# Design review: an antibody Fv against a DUF1344 protein

The starting design is a 235-residue antibody Fv, modelled against a DUF1344 domain-containing protein from Pseudaminobacter manganicus. Every structure and binding outcome here is computed, not measured.

Target sequence, possibly one domain of the protein: MVMSIPVSADTAEGTIRQIDLEALTMTLSDGRTYKLPGEINLDGLSVGMAVIVAYEEAGGENRITDMVFLDD

Starting design: VH: QVQLQQSGAEVKKPGESLKISCKGSGYNFTKSAIGWVRQMPGKGLEWMGIIFIGDSDTRYSPSFQGQVTISADKSISTAYMQWSSLKASDTAMYYCARARIYWSSYFGGYGGGAFAIWGQGTMVTVSS VL: DIQMTQSPSTLSASVGDRVTITCRASQSIGYNLAWYQQKPGKAPKLLIYQASFLRSGVPSRFSGSESGTEFTLTISSLQPDDFATYYCQQSFGNPSTFGQGTKLEIK

A model of the two together, with the target as the first chain:
Amino acid sequence: MVMSIPVSADTAEGTIRQIDLEALTMTLSDGRTYKLPGEINLDGLSVGMAVIVAYEEAGGENRITDMVFLDD
Amino acid sequence: QVQLQQSGAEVKKPGESLKISCKGSGYNFTKSAIGWVRQMPGKGLEWMGIIFIGDSDTRYSPSFQGQVTISADKSISTAYMQWSSLKASDTAMYYCARARIYWSSYFGGYGGGAFAIWGQGTMVTVSS
Amino acid sequence: DIQMTQSPSTLSASVGDRVTITCRASQSIGYNLAWYQQKPGKAPKLLIYQASFLRSGVPSRFSGSESGTEFTLTISSLQPDDFATYYCQQSFGNPSTFGQGTKLEIK
Repeated sequence: MVMSIPVSADTAEGTIRQIDLEALTMTLSDGRTYKLPGEINLDGLSVGMAVIVAYEEAGGENRITDMVFLDD
Repeated sequence: QVQLQQSGAEVKKPGESLKISCKGSGYNFTKSAIGWVRQMPGKGLEWMGIIFIGDSDTRYSPSFQGQVTISADKSISTAYMQWSSLKASDTAMYYCARARIYWSSYFGGYGGGAFAIWGQGTMVTVSS
Repeated sequence: DIQMTQSPSTLSASVGDRVTITCRASQSIGYNLAWYQQKPGKAPKLLIYQASFLRSGVPSRFSGSESGTEFTLTISSLQPDDFATYYCQQSFGNPSTFGQGTKLEIK
């Protein structure tokens, strides 16, 4: 058995449909809700932006670990 | 339509200074990052550095640190690369490109990613 | 610095062939890998970003995959327009680095 050591996170691509600043979550066009990291600068986020998120599923939450802003 | 328009080809002598430009249009330039890539004749692509326009955060490849200056002027949507003293070995095609911006929990911050939009290139020839 | 080792350096193939090009990173870079196509005298074009996401407008015969630190660009059925040089790029570390390129030539 060969053991791979890359950190593989689940990913999703979508458009931001909703941002909940109280819960620190956002919902993408895939209908799923993702937990925003507490340290992220929210000024750069807006509804309608296309993104790819990497996330970890833990405790019923999809916690974002990485985000790519698609601006093309 | 989103475009990066670079300044025209340059023929220079060793020791001369040069500033080439990369003008963005069709998108919010201030919320973008512009990277620079060198391609020597017949060779591959070399990442030189990147500037995050909004806060002027500028990062260089160690191979180019101290060799060039990357800068921008937000008011005219233009990024620059500048040499104070050209060498014959600076002969190359220089591309600017708009990097996708990403955030990562790994380093708790923003970085520059894939180059989605490229300028047409500026050929710089440095010869005696 | 993270080194990207691209193979092969040159690949000869015929129209209709399935071709693969590989990049290996010297350390883990997660999904932070892009693939570019470049034709002589032209700027590179982004084909694939985040290892496996196809850029809008790129033909579906192009695909990317990842296993550990090994990344693969696949063209399922080579077309005449696909003869070009291909580069990978990692953007996980600073500096970002490109592979040395793969020239895809007509056999």

Binder residues carry H: or L: for the heavy or light chain, and target residues have no prefix. Numbering runs sequentially along each chain and follows no antibody scheme.

CDR-H3 lies along a target strand, with H:Ile101, H:Trp103 and H:Ser105 pairing backbone to backbone with Phe69, Met67 and Thr65. At the target's acidic C-terminus, H:Arg98 forms a salt bridge with Asp71, while H:Arg100 and L:Arg55 pair with Asp72. L:Tyr49, L:Gln50 and L:Phe53 gather around Ile52.

## Step 1: H:Ile101→Arg

H:Ile101 rests against Phe69 as well as bonding to its backbone. The arginine variant is predicted to bind more tightly than the starting design and becomes the parent, the best design so far, on which further mutations are made.

Arginine keeps both contacts and adds a salt bridge to Asp71 and a hydrogen bond to the Gly44 backbone. Neighbouring H:Tyr102 also engages Asp66. Arginine's long stem probably replaces the isoleucine packing while its charged tip reaches polar partners.

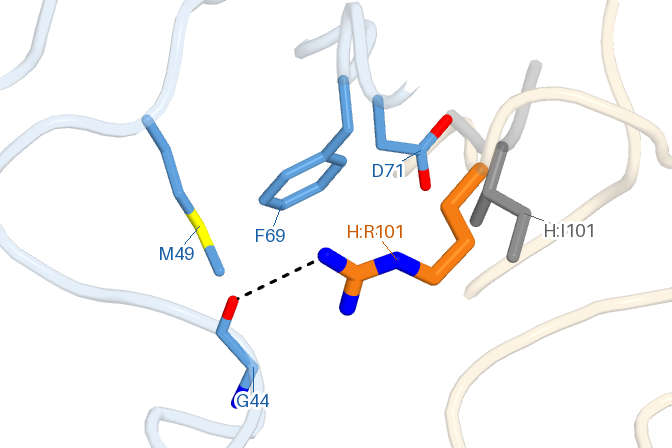
H:Ile101→Arg, with the old side chain in gray, the new one in orange, and target residues Gly44, Met49, Phe69 and Asp71 in blue. Here and below, any dashes link polar atoms that lie close in one sampled model; the text counts only contacts that most of the models share.

## Step 2: H:Trp103→Phe

The CDR-H3 tryptophan lies against Pro37, Glu39, Ile40 and Thr65. With phenylalanine, predicted binding is on par with the parent, which stays.

The smaller ring gives up Thr65 but retains the other packing and the backbone bond to Met67. The full bulk of the indole seems unnecessary.

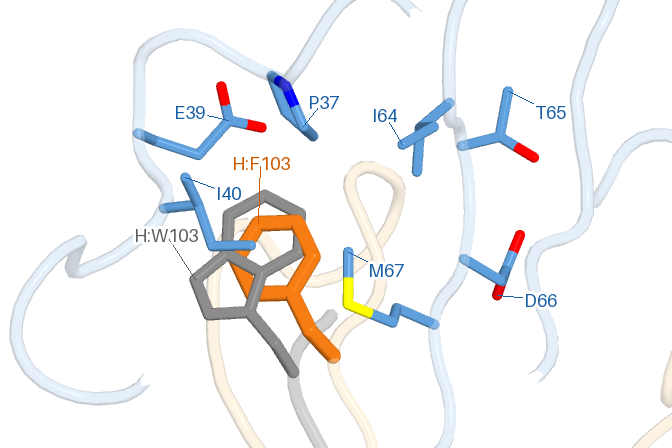
H:Trp103→Phe beside target Pro37, Glu39, Ile40, Thr65 and Met67.

## Step 3: H:Arg98→Ser, H:Tyr110→Phe, L:Tyr49→His

In CDR-H3, H:Arg98 holds Asp71, and H:Tyr110 meets Phe69 and hydrogen-bonds to the Asn41 backbone. Framework residue L:Tyr49 covers Ile52 and Leu70. Relative to the parent, these mutations weaken the modelled interaction and are dropped.

Serine loses Asp71, phenylalanine keeps Phe69 but lacks the hydroxyl for Asn41, and histidine only grazes its partners. Any of these losses could contribute.

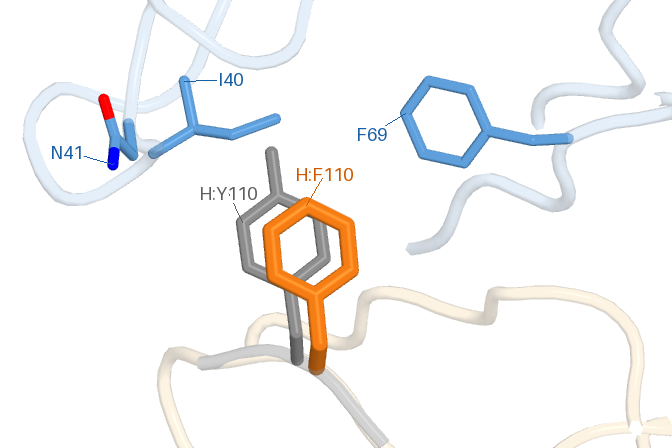
H:Tyr110→Phe near target Ile40, Asn41 and Phe69.

## Step 4: H:Arg98→Asn, H:Ser105→Ile, L:Phe53→Trp

H:Arg98 pairs with Asp71, the H:Ser105 hydroxyl bonds to the Thr65 backbone, and L:Phe53 in CDR-L2 touches Glu13 and Ile52. With the parent as baseline, the combination sharply lowers computed affinity and is discarded.

Asparagine loses Asp71, isoleucine keeps the backbone pairing without the hydroxyl bond, and tryptophan sits on Thr11 and Ile52. The binder shifts, and H:Arg100 loses its salt bridge to Asp72. A looser hold on the acidic end is one plausible cause.

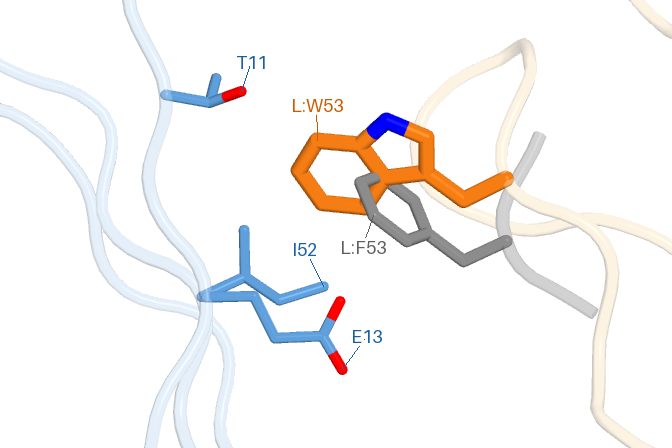
L:Phe53→Trp with target Thr11, Glu13 and Ile52.

## Step 5: H:Arg101→His, L:Tyr31→Thr, L:Phe53→Ile

H:Arg101 reaches Gly44, Phe69 and Asp71. L:Tyr31 in CDR-L1 lies on Thr11 and Ala54, and L:Phe53 on Glu13 and Ile52. The mutations seem to hurt predicted binding badly, so the parent stands.

The complex cannot be placed reliably, leaving no new contacts to read. Shortening three contacting side chains together may remove too much support.

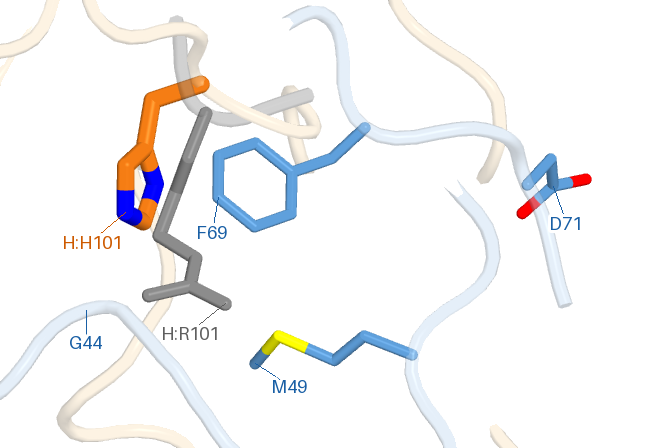
H:Arg101→His with target Gly44, Met49, Phe69 and Asp71.

## Step 6: H:Trp103→Ile

Isoleucine replaces the ring that covers Pro37, Glu39, Ile40 and Thr65. This variant is predicted to bind far less tightly than the parent and is set aside.

No dependable binding arrangement emerges. Since phenylalanine is tolerated here, the site probably needs a flat aromatic face that a short, branched side chain cannot supply.

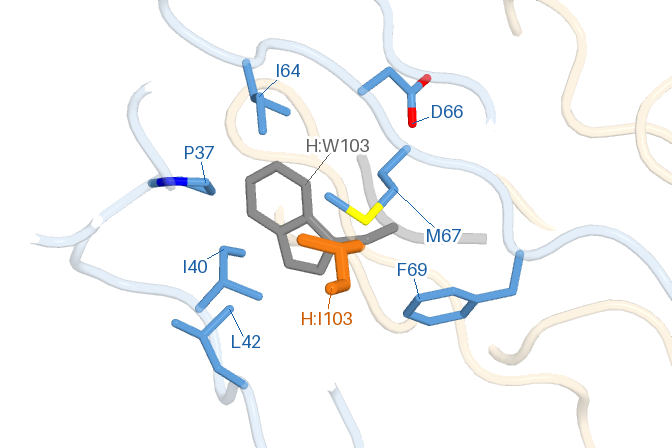
H:Trp103→Ile among target Pro37, Ile40, Leu42, Ile64 and Met67.

## Step 7: H:Trp103→Phe, L:Gly30→Arg, L:Phe53→Tyr

H:Trp103 occupies the patch around Pro37 and Ile40, L:Gly30 in CDR-L1 has no stable contact, and L:Phe53 touches Glu13 and Ile52. Modelled binding is tighter, and this variant becomes the parent.

L:Arg30 forms a salt bridge with Asp66, leans on Ile5 and bonds to the Pro6 backbone. L:Tyr53 adds a hydrogen bond to Thr11, H:Phe103 holds its patch, and H:Ser105 gains a bond to Glu39. Because H:Trp103→Phe alone is neutral, the light-chain mutations probably drive the gain, though their shares cannot be separated.

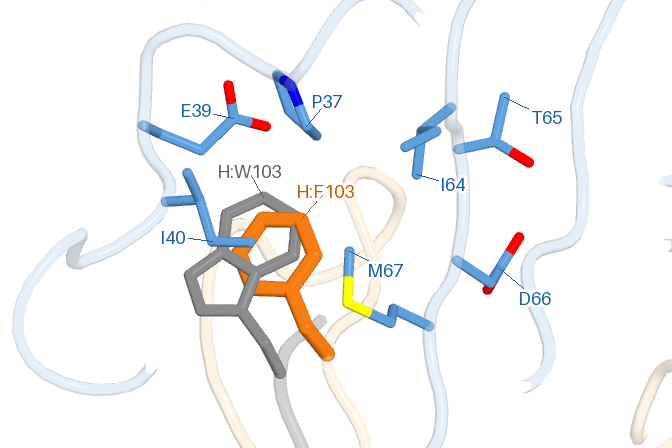
H:Trp103→Phe against target Pro37, Glu39, Ile40 and Met67.

## Step 8: H:Gly54→Arg, H:Arg100→Ile, L:Phe92→Tyr

H:Gly54 in CDR-H2 has no lasting contact, H:Arg100 lies on Leu70 and pairs with Asp72, and L:Phe92 in CDR-L3 touches Ile5. The computed interaction is weaker than the parent's, and the mutations are dropped.

Neither H:Arg54 nor L:Tyr92 engages the target, and H:Ile100 only brushes Val68 and Phe69. The binder shifts, and H:Tyr106 leaves Ile5 and Pro6. The lost Asp72 salt bridge and Ile5 packing are both plausible causes.

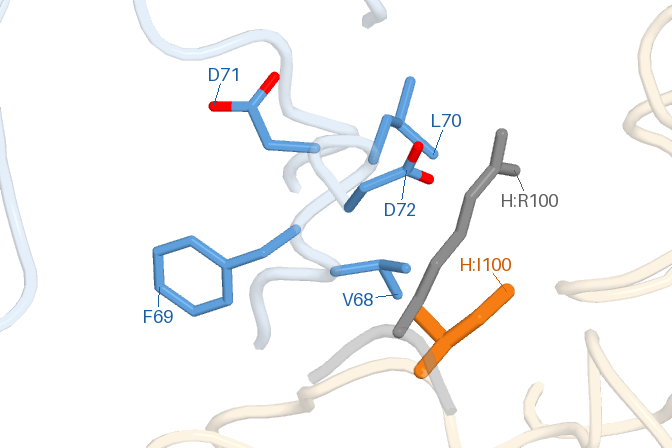
H:Arg100→Ile along the target stretch from Val68 to Asp72.

## Step 9: H:Phe103→Ile, H:Ser105→Asn, L:Arg30→Tyr

H:Phe103 covers Pro37, Glu39 and Ile40, H:Ser105 bonds to Glu39 and Thr65, and L:Arg30 holds Ile5, Pro6 and Asp66. Replacing them greatly lowers predicted affinity, so the parent remains.

The modelled placement is too uncertain to interpret. The result agrees with step 6, where isoleucine at H:103 is damaging alone, but the other mutations may add to it.

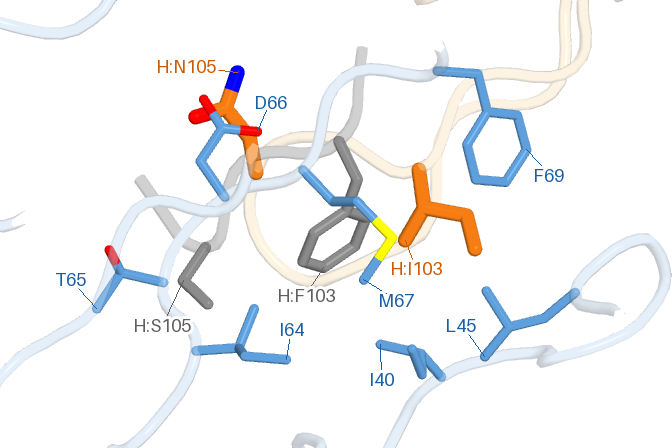
H:Phe103→Ile and H:Ser105→Asn near target Ile40, Thr65, Asp66 and Met67.

## Step 10: H:Ser104→Asn, H:Ser105→Arg, H:Gly108→Ala

Within CDR-H3, H:Ser104 hydrogen-bonds to Asp66, H:Ser105 bonds to Glu39 and Thr65, and H:Gly108 skims Glu39. The set appears to hurt modelled binding and is not kept.

Arginine gains a salt bridge to Glu39, but asparagine touches Asp66 without a hydrogen bond, and alanine has no stable contact. This stretch may prefer small side chains, and a new salt bridge does not guarantee a net gain.

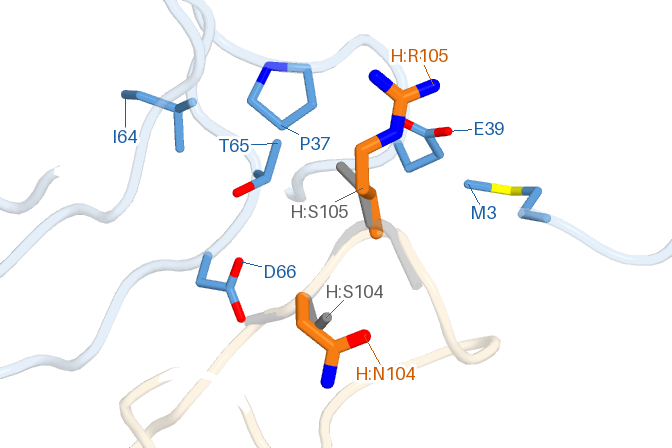
H:Ser104→Asn and H:Ser105→Arg beside target Pro37, Glu39, Thr65 and Asp66.

## Step 11: H:Ser105→Thr

This mutation adds a methyl group to the serine that bonds to Glu39 and Thr65. The variant is expected to bind about as tightly as the parent, which is retained.

Threonine keeps the strand pairing, packs against Pro37 and Glu39, and directs its hydroxyl to the Thr65 backbone. The added packing may offset the lost Glu39 hydrogen bond.

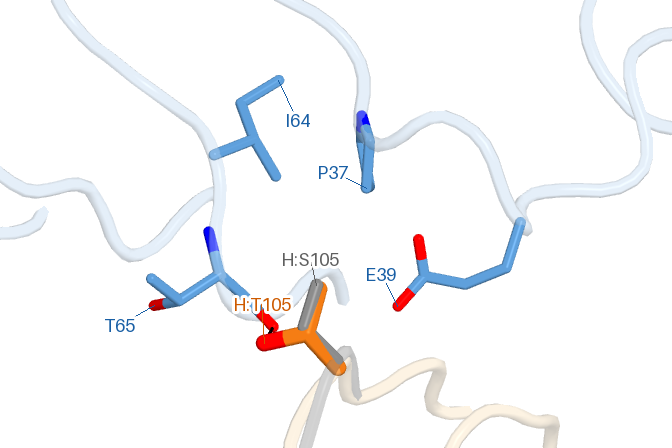
H:Ser105→Thr with target Pro37, Glu39, Ile64 and Thr65.

## Step 12: H:Arg100→Asn, H:Ala116→Lys, L:Arg30→Glu

H:Arg100 and H:Ala116, both in CDR-H3, contact Asp72, while L:Arg30 pairs with Asp66. Predicted binding is far looser than the parent's, and the set is discarded.

Asparagine loses the Asp72 salt bridge, lysine scarcely reaches Asp71, and glutamate puts a negative charge near Asp66. Lost attraction and added repulsion probably combine on this acidic surface.

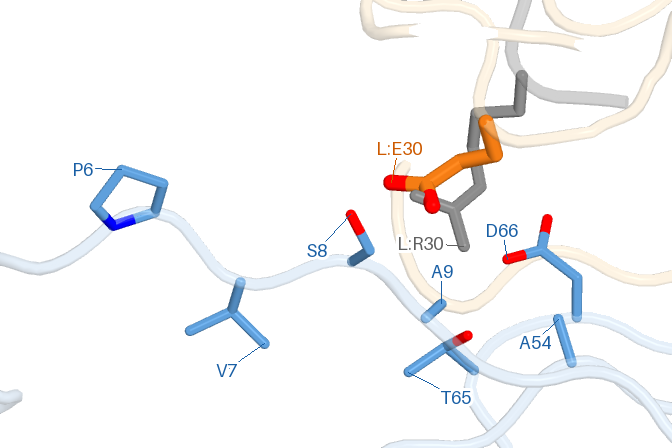
L:Arg30→Glu near target Pro6, Ala54, Thr65 and Asp66.

## Step 13: H:Ser105→Thr, L:Asn32→Leu, L:Pro95→Thr

H:Ser105 bonds to Glu39 and Thr65, whereas L:Asn32 in CDR-L1 and L:Pro95 in CDR-L3 have no persistent target contact. Together the mutations strengthen the computed interaction, and all carry forward into the new parent.

H:Thr105 meets Pro37 and Thr65, and the new light-chain residues still have no stable partner. Elsewhere H:Lys31 gains Met49, H:Tyr110 gains Ile40 and H:Arg101 recovers its Gly44 bond, while H:Tyr102 loses Asp66 and H:Ala116 loses Asp72. Since H:Ser105→Thr alone is neutral, one or both light-chain mutations may help indirectly by adjusting the loops. Their own contacts do not explain the gain.

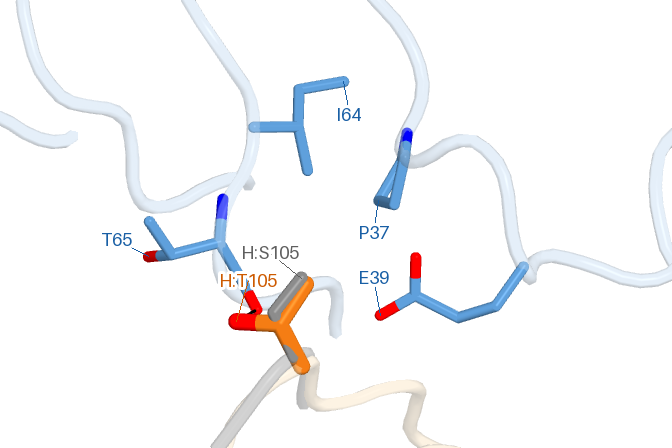
H:Ser105→Thr beside target Pro37, Glu39, Ile64 and Thr65.

## Step 14: H:Arg100→Phe, H:Arg101→Ile, H:Phe103→Trp

H:Arg100 touches Phe69 and Leu70 and pairs with Asp72, H:Arg101 bonds to Gly44 and Phe69, and H:Phe103 covers Pro37, Glu39 and Ile40. Predicted affinity falls far below that of the parent, which stays.

H:Phe100 lies on Val68 and Leu70 with no salt bridge, H:Ile101 loses Gly44, and H:Trp103 keeps the ring contacts. H:Lys31 also lets go of Asp43 and Met49. Removing two positive charges facing an acidic target is the likeliest explanation.

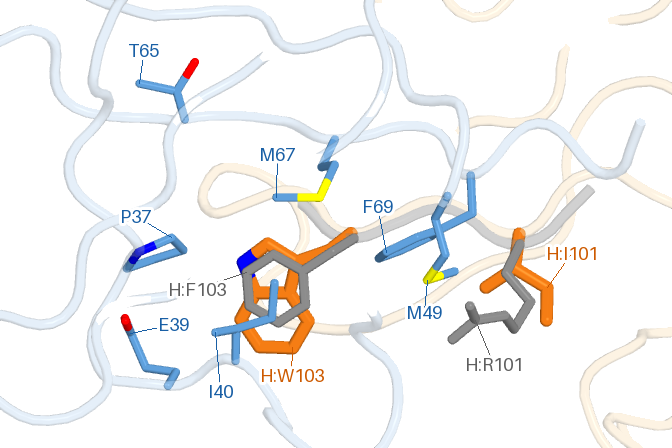
H:Arg101→Ile and H:Phe103→Trp with target Pro37, Ile40, Met49, Met67 and Phe69.

## Step 15: H:Arg98→Val, H:Tyr106→His, L:Tyr49→Phe

In this parent H:Arg98 merely rests against Asp71, H:Tyr106 in CDR-H3 has no stable partner, and L:Tyr49 covers Ile52 and Leu70. The mutations seem not to matter for modelled binding and are not adopted.

Valine grazes Asp71, histidine grazes Asp66, and phenylalanine keeps its packing and adds Val68. H:Arg101 picks up a salt bridge to Asp71, which may compensate for removing an arginine that no longer makes one.

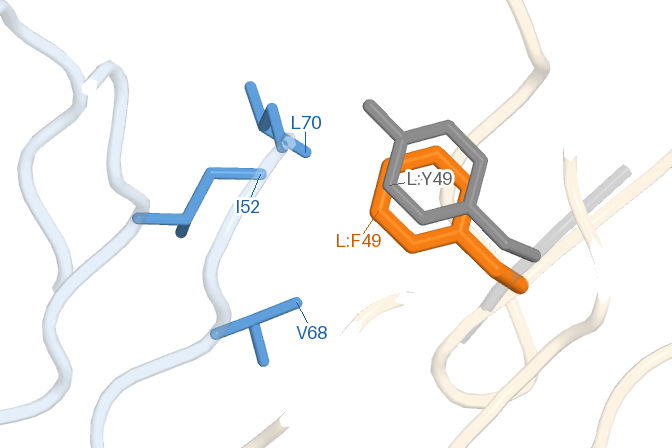
L:Tyr49→Phe against target Ile52, Val68 and Leu70.

## Step 16: L:Tyr31→Val, L:Tyr49→His, L:Tyr53→Gly

L:Tyr31 now hydrogen-bonds to Asp66, L:Tyr49 lies on Ile52 and Leu70, and L:Tyr53 touches Ile52. The variant is predicted to bind about as tightly as the parent, which is unchanged.

Valine meets Ser4, histidine only skims Ile52, and glycine loses contact, while H:Ala116 regains Asp72. The contacts do not readily explain this tolerance, but these tyrosines appear secondary in this parent.

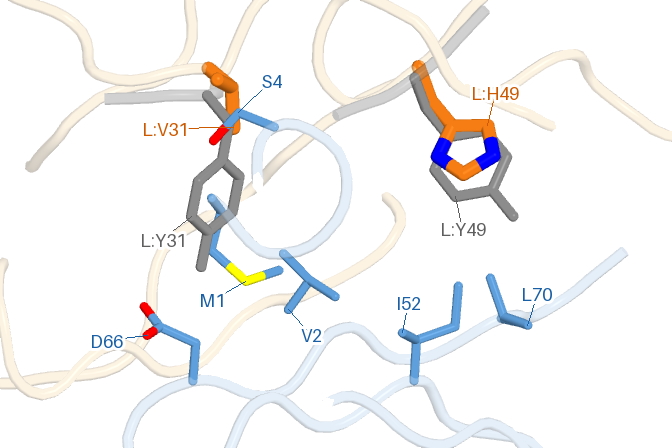
L:Tyr31→Val and L:Tyr49→His with target Ser4, Ile52, Asp66 and Leu70.

## Step 17: H:Asp57→Val

H:Asp57 in CDR-H2 has no lasting contact with the target. With valine, computed binding is level with the parent, so the aspartate stays.

Valine finds no partner either, although H:Arg100 gains a salt bridge to Asp71. The position is probably too remote for its charge to matter.

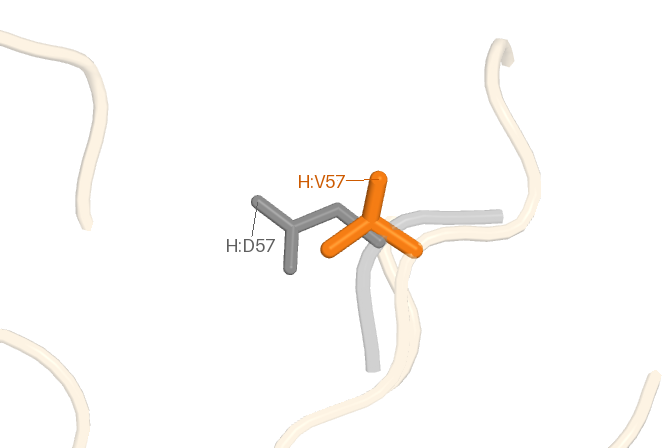
H:Asp57→Val, with no target residue close enough to show.

## Step 18: H:Arg101→Ile, H:Phe103→Trp, L:Tyr53→Phe

These mutations restore starting residues where H:Arg101 bonds to Gly44 and Phe69, H:Phe103 covers Pro37, Glu39 and Ile40, and L:Tyr53 touches Ile52. Relative to the parent, the predicted interaction is much weaker, and they are rejected.

The backbone pairing and Ile52 packing survive, but isoleucine loses Gly44 and tryptophan loses Pro37. The binder shifts, separating H:Lys31 from Asp43 and Met49. Steps 1 and 14 point to the loss of H:Arg101 as the main suspect, although it is not isolated here.

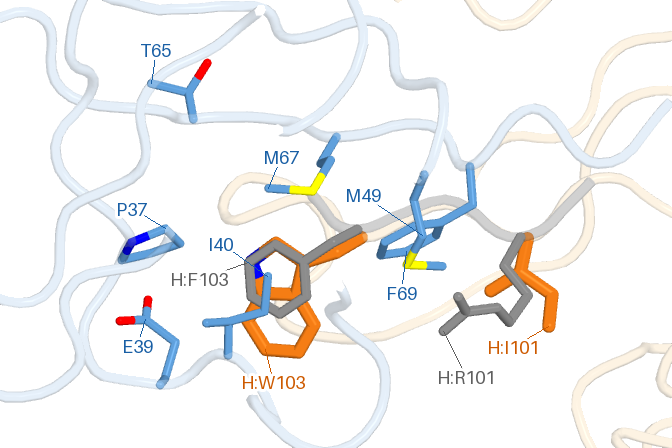
H:Arg101→Ile and H:Phe103→Trp near target Pro37, Glu39, Ile40, Met49 and Phe69.

## The final design

The best design comes from step 13 and is predicted to bind far more tightly than the start, with a confidently modelled interface. It carries H:Ile101→Arg, H:Trp103→Phe, H:Ser105→Thr, L:Gly30→Arg, L:Asn32→Leu, L:Phe53→Tyr and L:Pro95→Thr.

Final sequence: VH: QVQLQQSGAEVKKPGESLKISCKGSGYNFTKSAIGWVRQMPGKGLEWMGIIFIGDSDTRYSPSFQGQVTISADKSISTAYMQWSSLKASDTAMYYCARARRYFSTYFGGYGGGAFAIWGQGTMVTVSS VL: DIQMTQSPSTLSASVGDRVTITCRASQSIRYLLAWYQQKPGKAPKLLIYQASYLRSGVPSRFSGSESGTEFTLTISSLQPDDFATYYCQQSFGNTSTFGQGTKLEIK

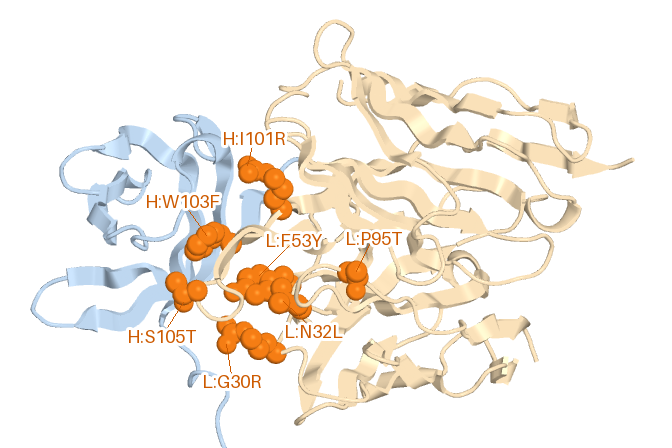
The final complex, with the target in pale blue, the binder in pale orange and side chains that differ from the start as orange spheres.

## What this target wants

The predictions favor a CDR-H3 that pairs with the backbone of Thr65, Met67 and Phe69. The clearest side-chain preferences are arginine at H:101 and an aromatic ring at H:103, either phenylalanine or tryptophan. Serine or threonine suits H:105. With less certainty, H:Ser104 and H:Tyr110 are worth keeping for their hydrogen bonds to Asp66 and Asn41.

Positive charge is favored where it meets an acid, with L:Arg30 at Asp66 and H:Arg100 at Asp72, though both are judged only from combined mutations. L:Leu32 and L:Thr95 are best kept together, since their roles are unresolved. H:57, H:98, H:106, L:31, L:49 and L:53 tolerate the substitutions of steps 15 to 17.

The predictions disfavor isoleucine at H:103, a negative charge beside Asp66, and combinations that remove the arginines at H:100, H:101 or L:30 or put anything larger than threonine at H:105.